# Fitting a nanobody to a grapevine expansin

How does a binder grip a surface whose polar groups are content in water? This site on an expansin from Vitis vinifera mixes lysines, arginines, asparagines and glutamine with nonpolar patches such as proline, alanine and isoleucine. A nanobody has to cover the patches while offering partners to any polar groups it buries.

Target sequence: MSEAAFAEIAGIHADIVPVQYRRVKCHRNGGMRFTVSGNSHYYQVLITNVGLDGEVVAVKVKGSRTGWIPMARNWGQIWQCNINLEGQPLSFEVTTSSGKTLTSYNVASGNWRFGQTFEGKQF

Starting nanobody: EVQLQASGGGLVQPGGSLRLSCAASGISVSDYIMSWYRQAPGKQREVVATIVNRNSAGYQDSVEGRFTISRDMAKNTVYLQMNSLKPEDTAVYFCNANGFRGNYENYWGQGTQVTVSS

Backbone model:
């Protein structure tokens, strides 16, 4: 998407103001998406399709053998931890700049692979 | 040279408390993901607590509410306050520093033994 709009999505409309806009369906209407990446040395998640509540400012991840572990922000909405998450179902807790927090339990099954995208809850 | 020197372990009775310290040199603890791990004999090393950014901390489920991770930037030191200790907490505890934002450095300190026994 050119303006902030489509970096978040897909369905959409035509005549909007002030500089962007449209009213086409936006795939942001589905849940937040979690794209898991990295390798055996570090684990990253890219968080996309976040609702209108604002910027993600904190993320925690939980595996079946871990507690809720805070992730460090790399760039944009790529978040990282180095704790071994392989073979574990993954849950994510996402907090926005407005202070709202939403937990998506077990959005990735224990057989997840790097490169896969999973859909969680939405604000 | 980067060194993470863990200390503060020992023998303590159930219900007791210990404070572990991890003094870092060669890096600033504020620039790394800092964690405490533990490993009991015959078991895999597991994360106990992690602190990132300013004061964003998280804990393994079995220690939440009993353990607190913190850091002192002036002393370049990370702490693990362990209260209400149980025999199941017996392990060697390790301090760990992990880079992020393109920094792939991963440092481990020497372990410090914690034994919780009557």
């Amino acid at each position: 998407m050119s303006e902030a709009a489509f970096a978040e999505i897909a369905g959409i409309h035509a005549d909007i103001v002030p500089v962007q806009y449209r009213r086409v369906k936006c795939h942001r209407n589905g849940g937040m998406r979690f794209t898991v990446s990295g390798n055996s040395h570090y684990y990253q998640v890219l968080i996309t399709n976040v609702g209108l509540d604002g910027e993600v400012v904190a993320v925690k991840v939980k595996g079946s053998r871990t507690g809720w572990i805070p992730m460090a922000r790399n760039w944009g909405q790529i978040w990282q931890c180095n704790i071994n998450l392989e073979g574990q179902p993954l849950s994510f807790e996402v907090t926005t700049s407005s202070g709202k927090t939403l937990t998506s339990y077990n959005v990735a099954s224990g057989n997840w692979r790097f490169g896969q995208t999973f859909e969680g809850k939405q604000f | 040279e980067v060194q993470l020197q863990a200390s503060g372990g020992g023998l303590v009775q159930p219900g007791g408390s210990l404070r572990l310290s991890c003094a870092a040199s060669g890096i600033s603890v504020s620039d790394y993901i800092m964690s405490w791990y533990r490993q009991a004999p015959g078991k895999q090393r597991e994360v106990v607590a992690t602190i990132v950014n300013r004061n964003s901390a998280g804990y393994q489920d079995s220690v939440e509410g009993r353990f607190t991770i913190s850091r002192d930037m002036a002393k370049n030191t990370v702490y693990l306050q362990m209260n209400s200790l149980k025999p199941e907490d017996t392990a060697v505890y390790f301090c760990n520093a992990n880079g992020f934002r393109g920094n792939y450095e991963n440092y481990w300190g020497q372990g410090t033994q914690v034994t919780v026994s009557s």

Residues are numbered sequentially along each chain, not by an antibody scheme. All structures and effects on binding here are computed, so they are plausible estimates and not measurements. Each step alters the current lead, initially the starting nanobody, and is compared with it.

## CDR3

What does F100S do, given that the binder's Phe100 rests against target Ala72?

Prediction: The modelled interface deteriorates sharply, and no reliable binding pose emerges. Small, polar serine probably cannot cover the alanine as the ring does.

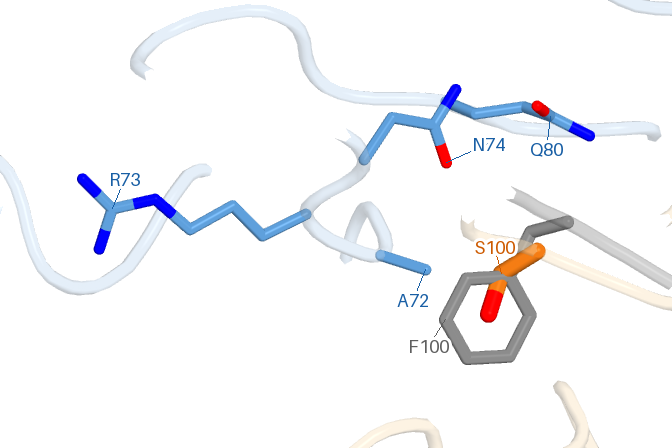
F100S near target Ala72, Arg73, Asn74 and Gln80, with the old side chain gray, the new one orange and target residues blue. The close-ups each come from a single predicted structure, whose polar contacts are dashed; the description keeps to bonds found in a majority of the models.

The backbone of binder Gly99 hydrogen-bonds to target Gln80. What follows from G99N?

Prediction: Predicted affinity falls steeply. Asn99 only grazes target Gln80 and Asn82. Binder Arg101 loses its packing and backbone bond to target Asn74, although Phe100 picks up a backbone bond there and Tyr104 meets target His41. The loop may need a backbone shape that glycine adopts most easily.

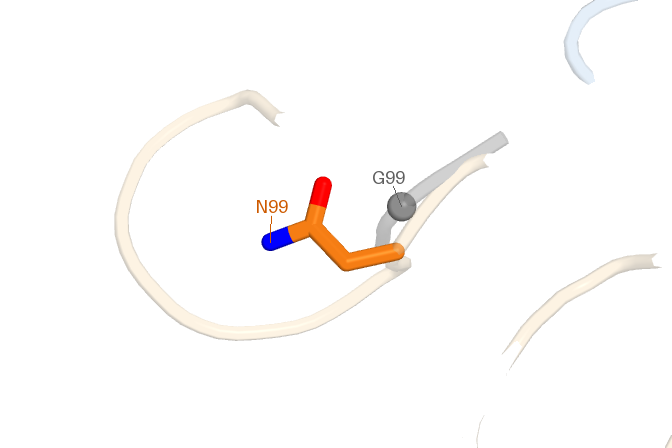
G99N, with no target residue close enough to draw.

Binder Arg101 hydrogen-bonds to target Asn74 and lies against it and Trp75, while binder Tyr104 contacts target Tyr42. How do R101G and Y104G fare together?

Prediction: The predicted effect is strongly negative, with no dependable pose. Stripping both side chains probably costs contact surface and loosens the loop, but their shares cannot be separated.

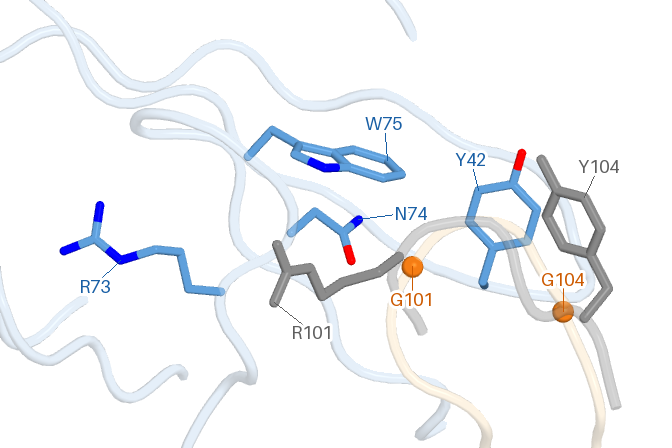
R101G and Y104G laid onto the earlier pose, near target Tyr42, Arg73, Asn74 and Trp75.

What if G99Q and R101L replace the binder residues bonded to target Gln80 and Asn74?

Prediction: The pair is predicted to diminish binding greatly, and the placement becomes uncertain. Leucine's side chain cannot hydrogen-bond, and glutamine may strain the loop. Either could be responsible.

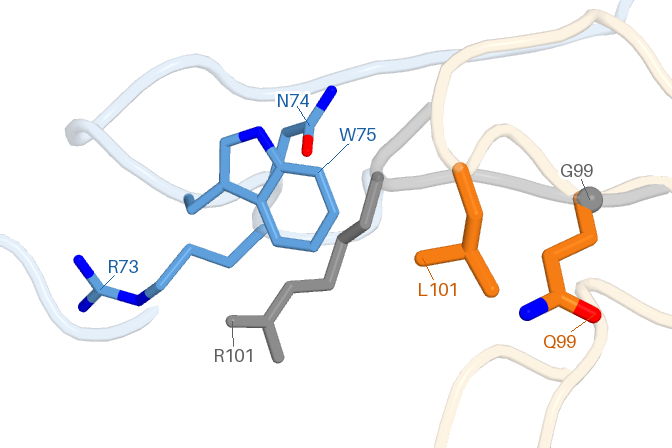
G99Q and R101L near target Arg73, Asn74 and Trp75.

## CDR2 alongside CDR3

In CDR2, binder Val52 sits on target Pro70, and Asn53 has no steady partner. What comes of V52F with N53I?

Prediction: Predicted affinity drops heavily, and the nanobody finds no settled position. A ring may be too large for valine's place, though the isoleucine could also matter.

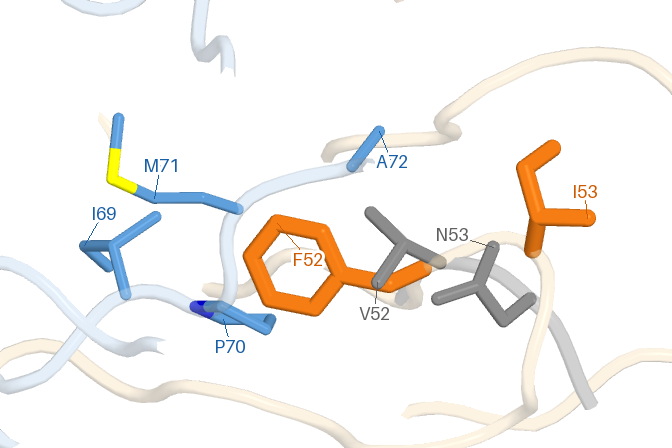
V52F and N53I laid onto the earlier pose, near target Ile69, Pro70, Met71 and Ala72.

Binder Asn98 leans on target Asn82, next to the Gly99 bond to target Gln80. What do N98Y and G99T change?

Prediction: The modelled interface deteriorates badly, leaving no trustworthy pose. Losing the glycine may be enough, so this says little about tyrosine alone.

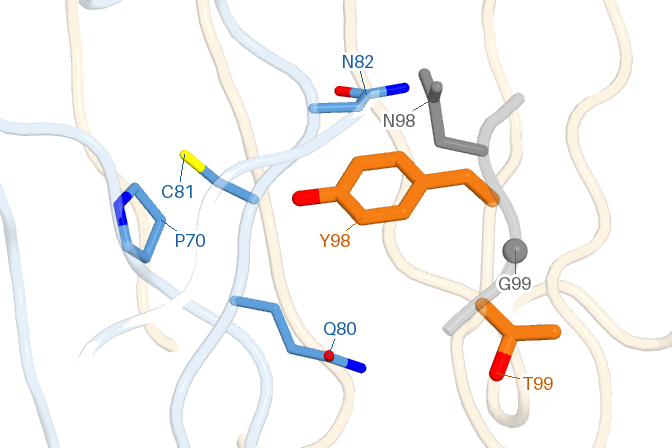
N98Y and G99T near target Pro70, Gln80, Cys81 and Asn82.

How does V52F fare with F100Y, at the binder positions covering target Pro70 and Ala72?

Prediction: The pair has a large negative predicted effect, and the docking is unresolved. Crowding at 52 would fit both Phe52 variants, but tyrosine's added hydroxyl might also sit poorly.

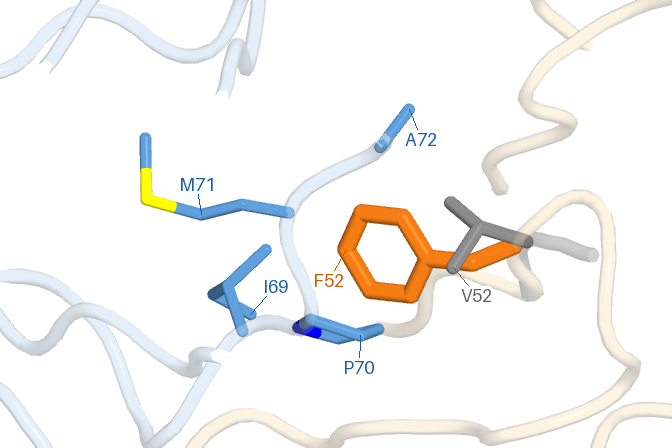
V52F laid onto the earlier pose, near target Ile69, Pro70, Met71 and Ala72.

Binder Tyr59 only brushes target Gly67 and Trp68. What happens when Y59F removes its hydroxyl?

Prediction: Predicted affinity is essentially unchanged. Phe59 brushes the same residues, suggesting that the hydroxyl contributes little. The substitution is not kept.

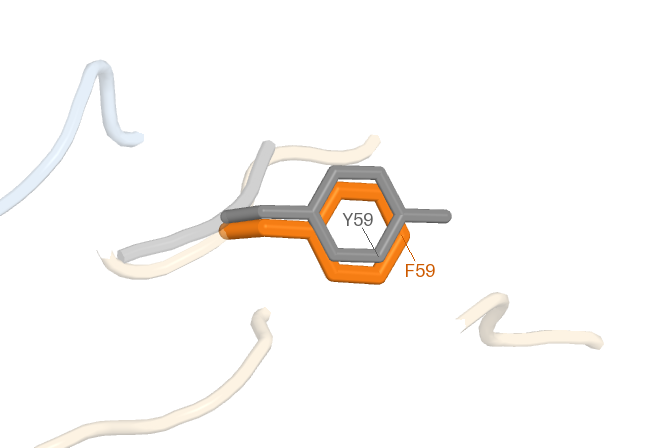
Y59F, with no target residue close enough to draw.

What does G99K do to the binder position whose backbone bonds to target Gln80?

Prediction: Lysine is predicted to diminish binding severely. It scarcely reaches target Asn82, and binder Arg101 again loses its packing and backbone bond to target Asn74. A bond from binder Asn98 to target Asn82 and contact between binder Tyr104 and target His41 do not compensate. The resemblance to G99N points to loop shape more than charge.

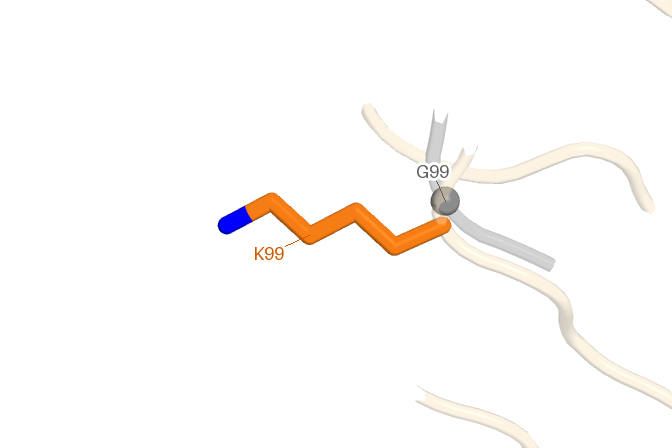
G99K, with no target residue close enough to draw.

Binder Thr50 contacts target Ile69 and Pro70, and binder Phe100 covers target Ala72. What about T50M with F100P?

Prediction: Predicted affinity plunges, and no clear pose remains. Proline removes the aromatic ring and constrains the backbone, while methionine may crowd position 50. Neither is tested alone.

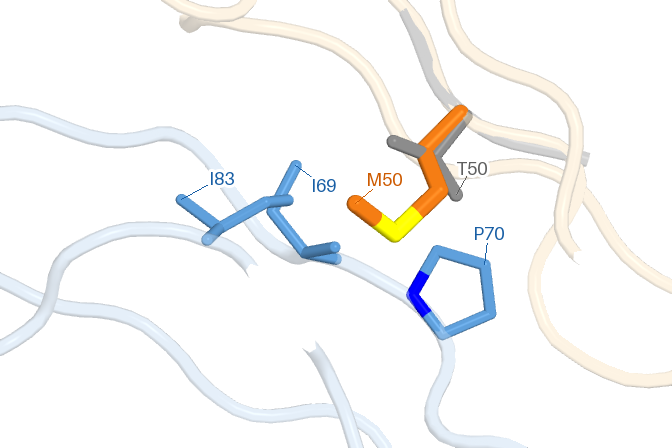
T50M laid onto the earlier pose, near target Ile69, Pro70 and Ile83.

## CDR1 and the neighbouring loops

In CDR1, binder Ile33 touches target Ala72. What does I33M do?

Prediction: It is predicted to boost binding, and this variant becomes the current lead. Met33 keeps Ala72 and also reaches target Gln80 and Asn82, while the backbone of binder Gly99 gains a bond to Asn82. The longer, unbranched side chain probably fills space that isoleucine leaves open.

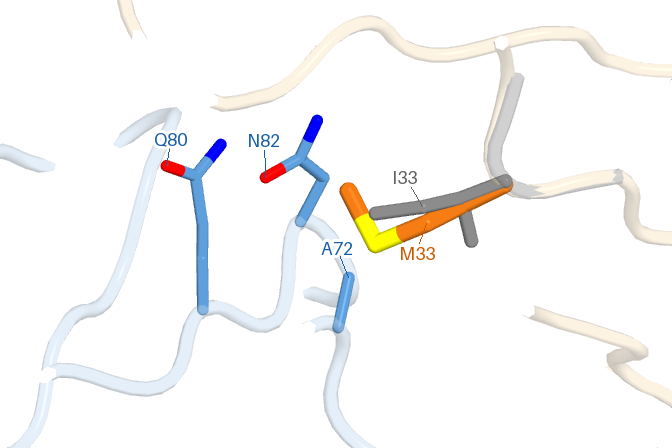
I33M near target Ala72, Gln80 and Asn82.

Binder Gly58, in CDR2, makes only glancing contact with target Trp68 and Pro70. What is the effect of G58M?

Prediction: The modelled interface deteriorates drastically, with no credible pose. Sparse contact need not mean spare room, and glycine may be what lets the chains approach closely.

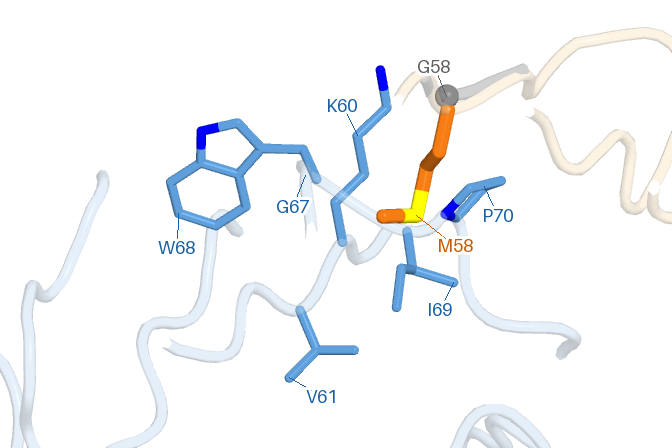
G58M laid onto the earlier pose, near target Lys60, Trp68, Ile69 and Pro70.

Binder Met33 now spans target Ala72, Gln80 and Asn82. How does M33L compare?

Prediction: Predicted affinity falls a long way, and the pose becomes doubtful. Leucine is nonpolar too, so shape probably matters. It is shorter than methionine and branches at a different point from isoleucine, which the site accommodates.

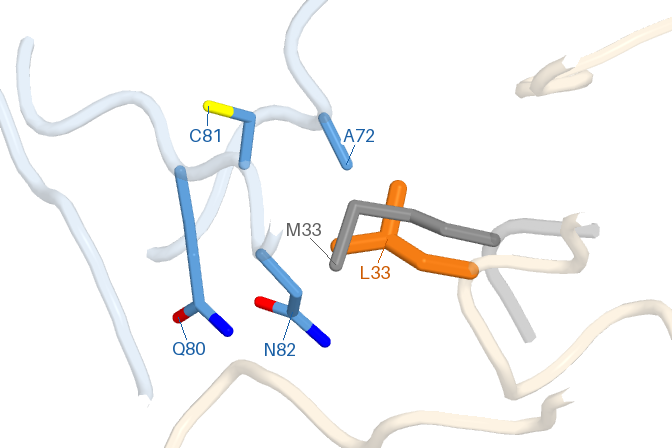
M33L near target Ala72, Gln80, Cys81 and Asn82.

The backbone of binder Ala57 bonds to target Lys60, and binder Phe100 lies on target Ala72. What do A57L and F100L bring?

Prediction: The predicted effect is heavily negative, and the nanobody shifts. Leu57 keeps the backbone bond, but Leu100 merely skims target Asn82. Binder Met33 trades target Ala72 and Asn82 for Ile69 and Ile83, binder Val47 loses Ile83, and binder Gln44 meets target Arg65. The ring may help hold the pose, although Leu57 could contribute to the shift.

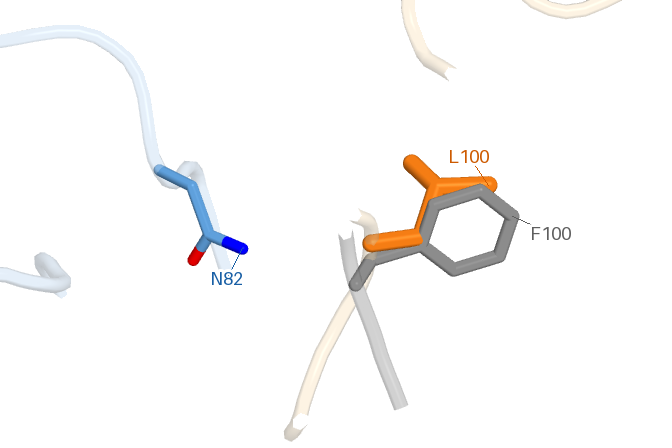
F100L near target Asn82, with the old binder laid onto the new pose.

Binder Met33 covers target Ala72, Gln80 and Asn82, and binder Asn98 now both contacts and hydrogen-bonds to Asn82. What follows from M33D with N98S?

Prediction: Together they are predicted to diminish binding markedly, and no convincing pose appears. Aspartate may bury a charge where methionine fits, and serine may be too short for the bond.

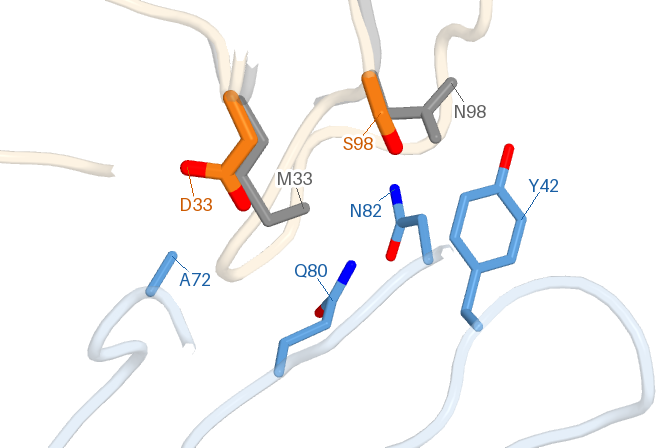
M33D and N98S laid onto the earlier pose, near target Tyr42, Ala72, Gln80 and Asn82.

What does a polar side chain, G58Q, do where binder Gly58 grazes target Trp68 and Pro70?

Prediction: Predicted affinity falls sharply, without a well-defined pose. Glutamine fares like methionine, suggesting a problem of bulk or backbone shape more than polarity.

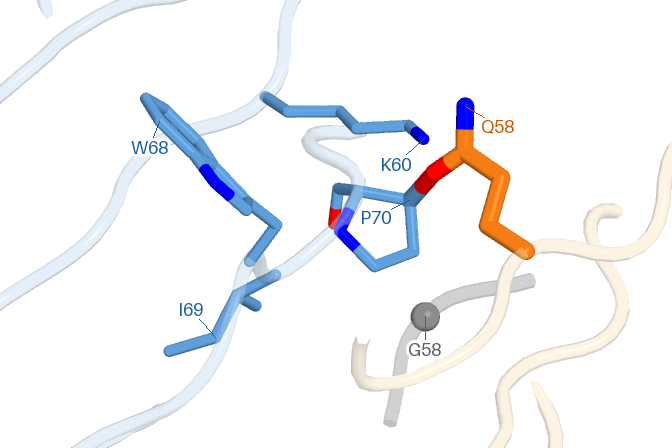
G58Q near target Lys60, Trp68, Ile69 and Pro70.

In the current lead, binder Asn53 just brushes target Met71, and binder Tyr59 skims target Gly67 and Trp68. How do N53G and Y59T fare?

Prediction: The modelled interface improves, and both substitutions are kept. Gly53 has no steady partner, and Thr59 skims the same residues as tyrosine, so their contacts do not explain the gain. CDR2 may settle more easily, but neither substitution can take sole credit.

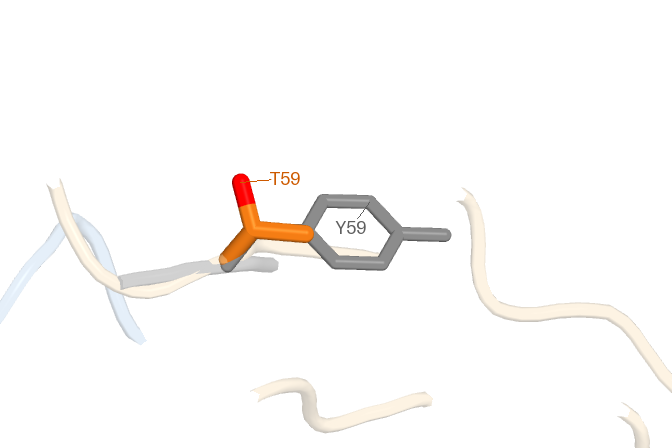
Y59T, with no target residue close enough to draw.

## What the target asks of a binder

The best design overall carries I33M, N53G and Y59T, and its interface is predicted with confidence.

Final nanobody: EVQLQASGGGLVQPGGSLRLSCAASGISVSDYMMSWYRQAPGKQREVVATIVGRNSAGTQDSVEGRFTISRDMAKNTVYLQMNSLKPEDTAVYFCNANGFRGNYENYWGQGTQVTVSS

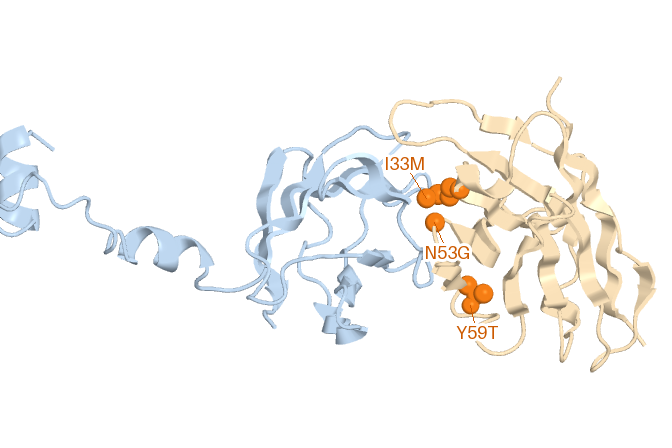
The final complex, with the target pale blue, the binder pale orange and side chains that differ from the start as orange spheres.

The predictions favor well-fitted cover around target Pro70 and Ala72. That means flexible methionine at binder position 33, which finally contacts target Met71, Ala72 and Asn82, and phenylalanine at 100. Compact Thr50 and Val52 complete the cover, though they are only ever changed alongside other residues.

Polar contacts surround this patch in the model. Binder Asn98 and the Gly99 backbone bond to target Asn82. Binder Arg101 bonds to the backbone of target Arg73 and Asn74 and lies against Trp75, while binder Tyr104 contacts and bonds to target Tyr42. The Ala57 backbone of the binder bonds to target Lys60. In the framework, left untested, Val47 meets target Ile83, Gln60 bonds to the backbone of target Arg65 and Gly67, and Asp61 forms a salt bridge with target Lys62.

The predictions also favor keeping glycine at binder positions 58 and 99, and avoiding leucine at 33 and serine at 100. Position 59 appears more forgiving, and smaller residues at 53 and 59 are favored as a pair.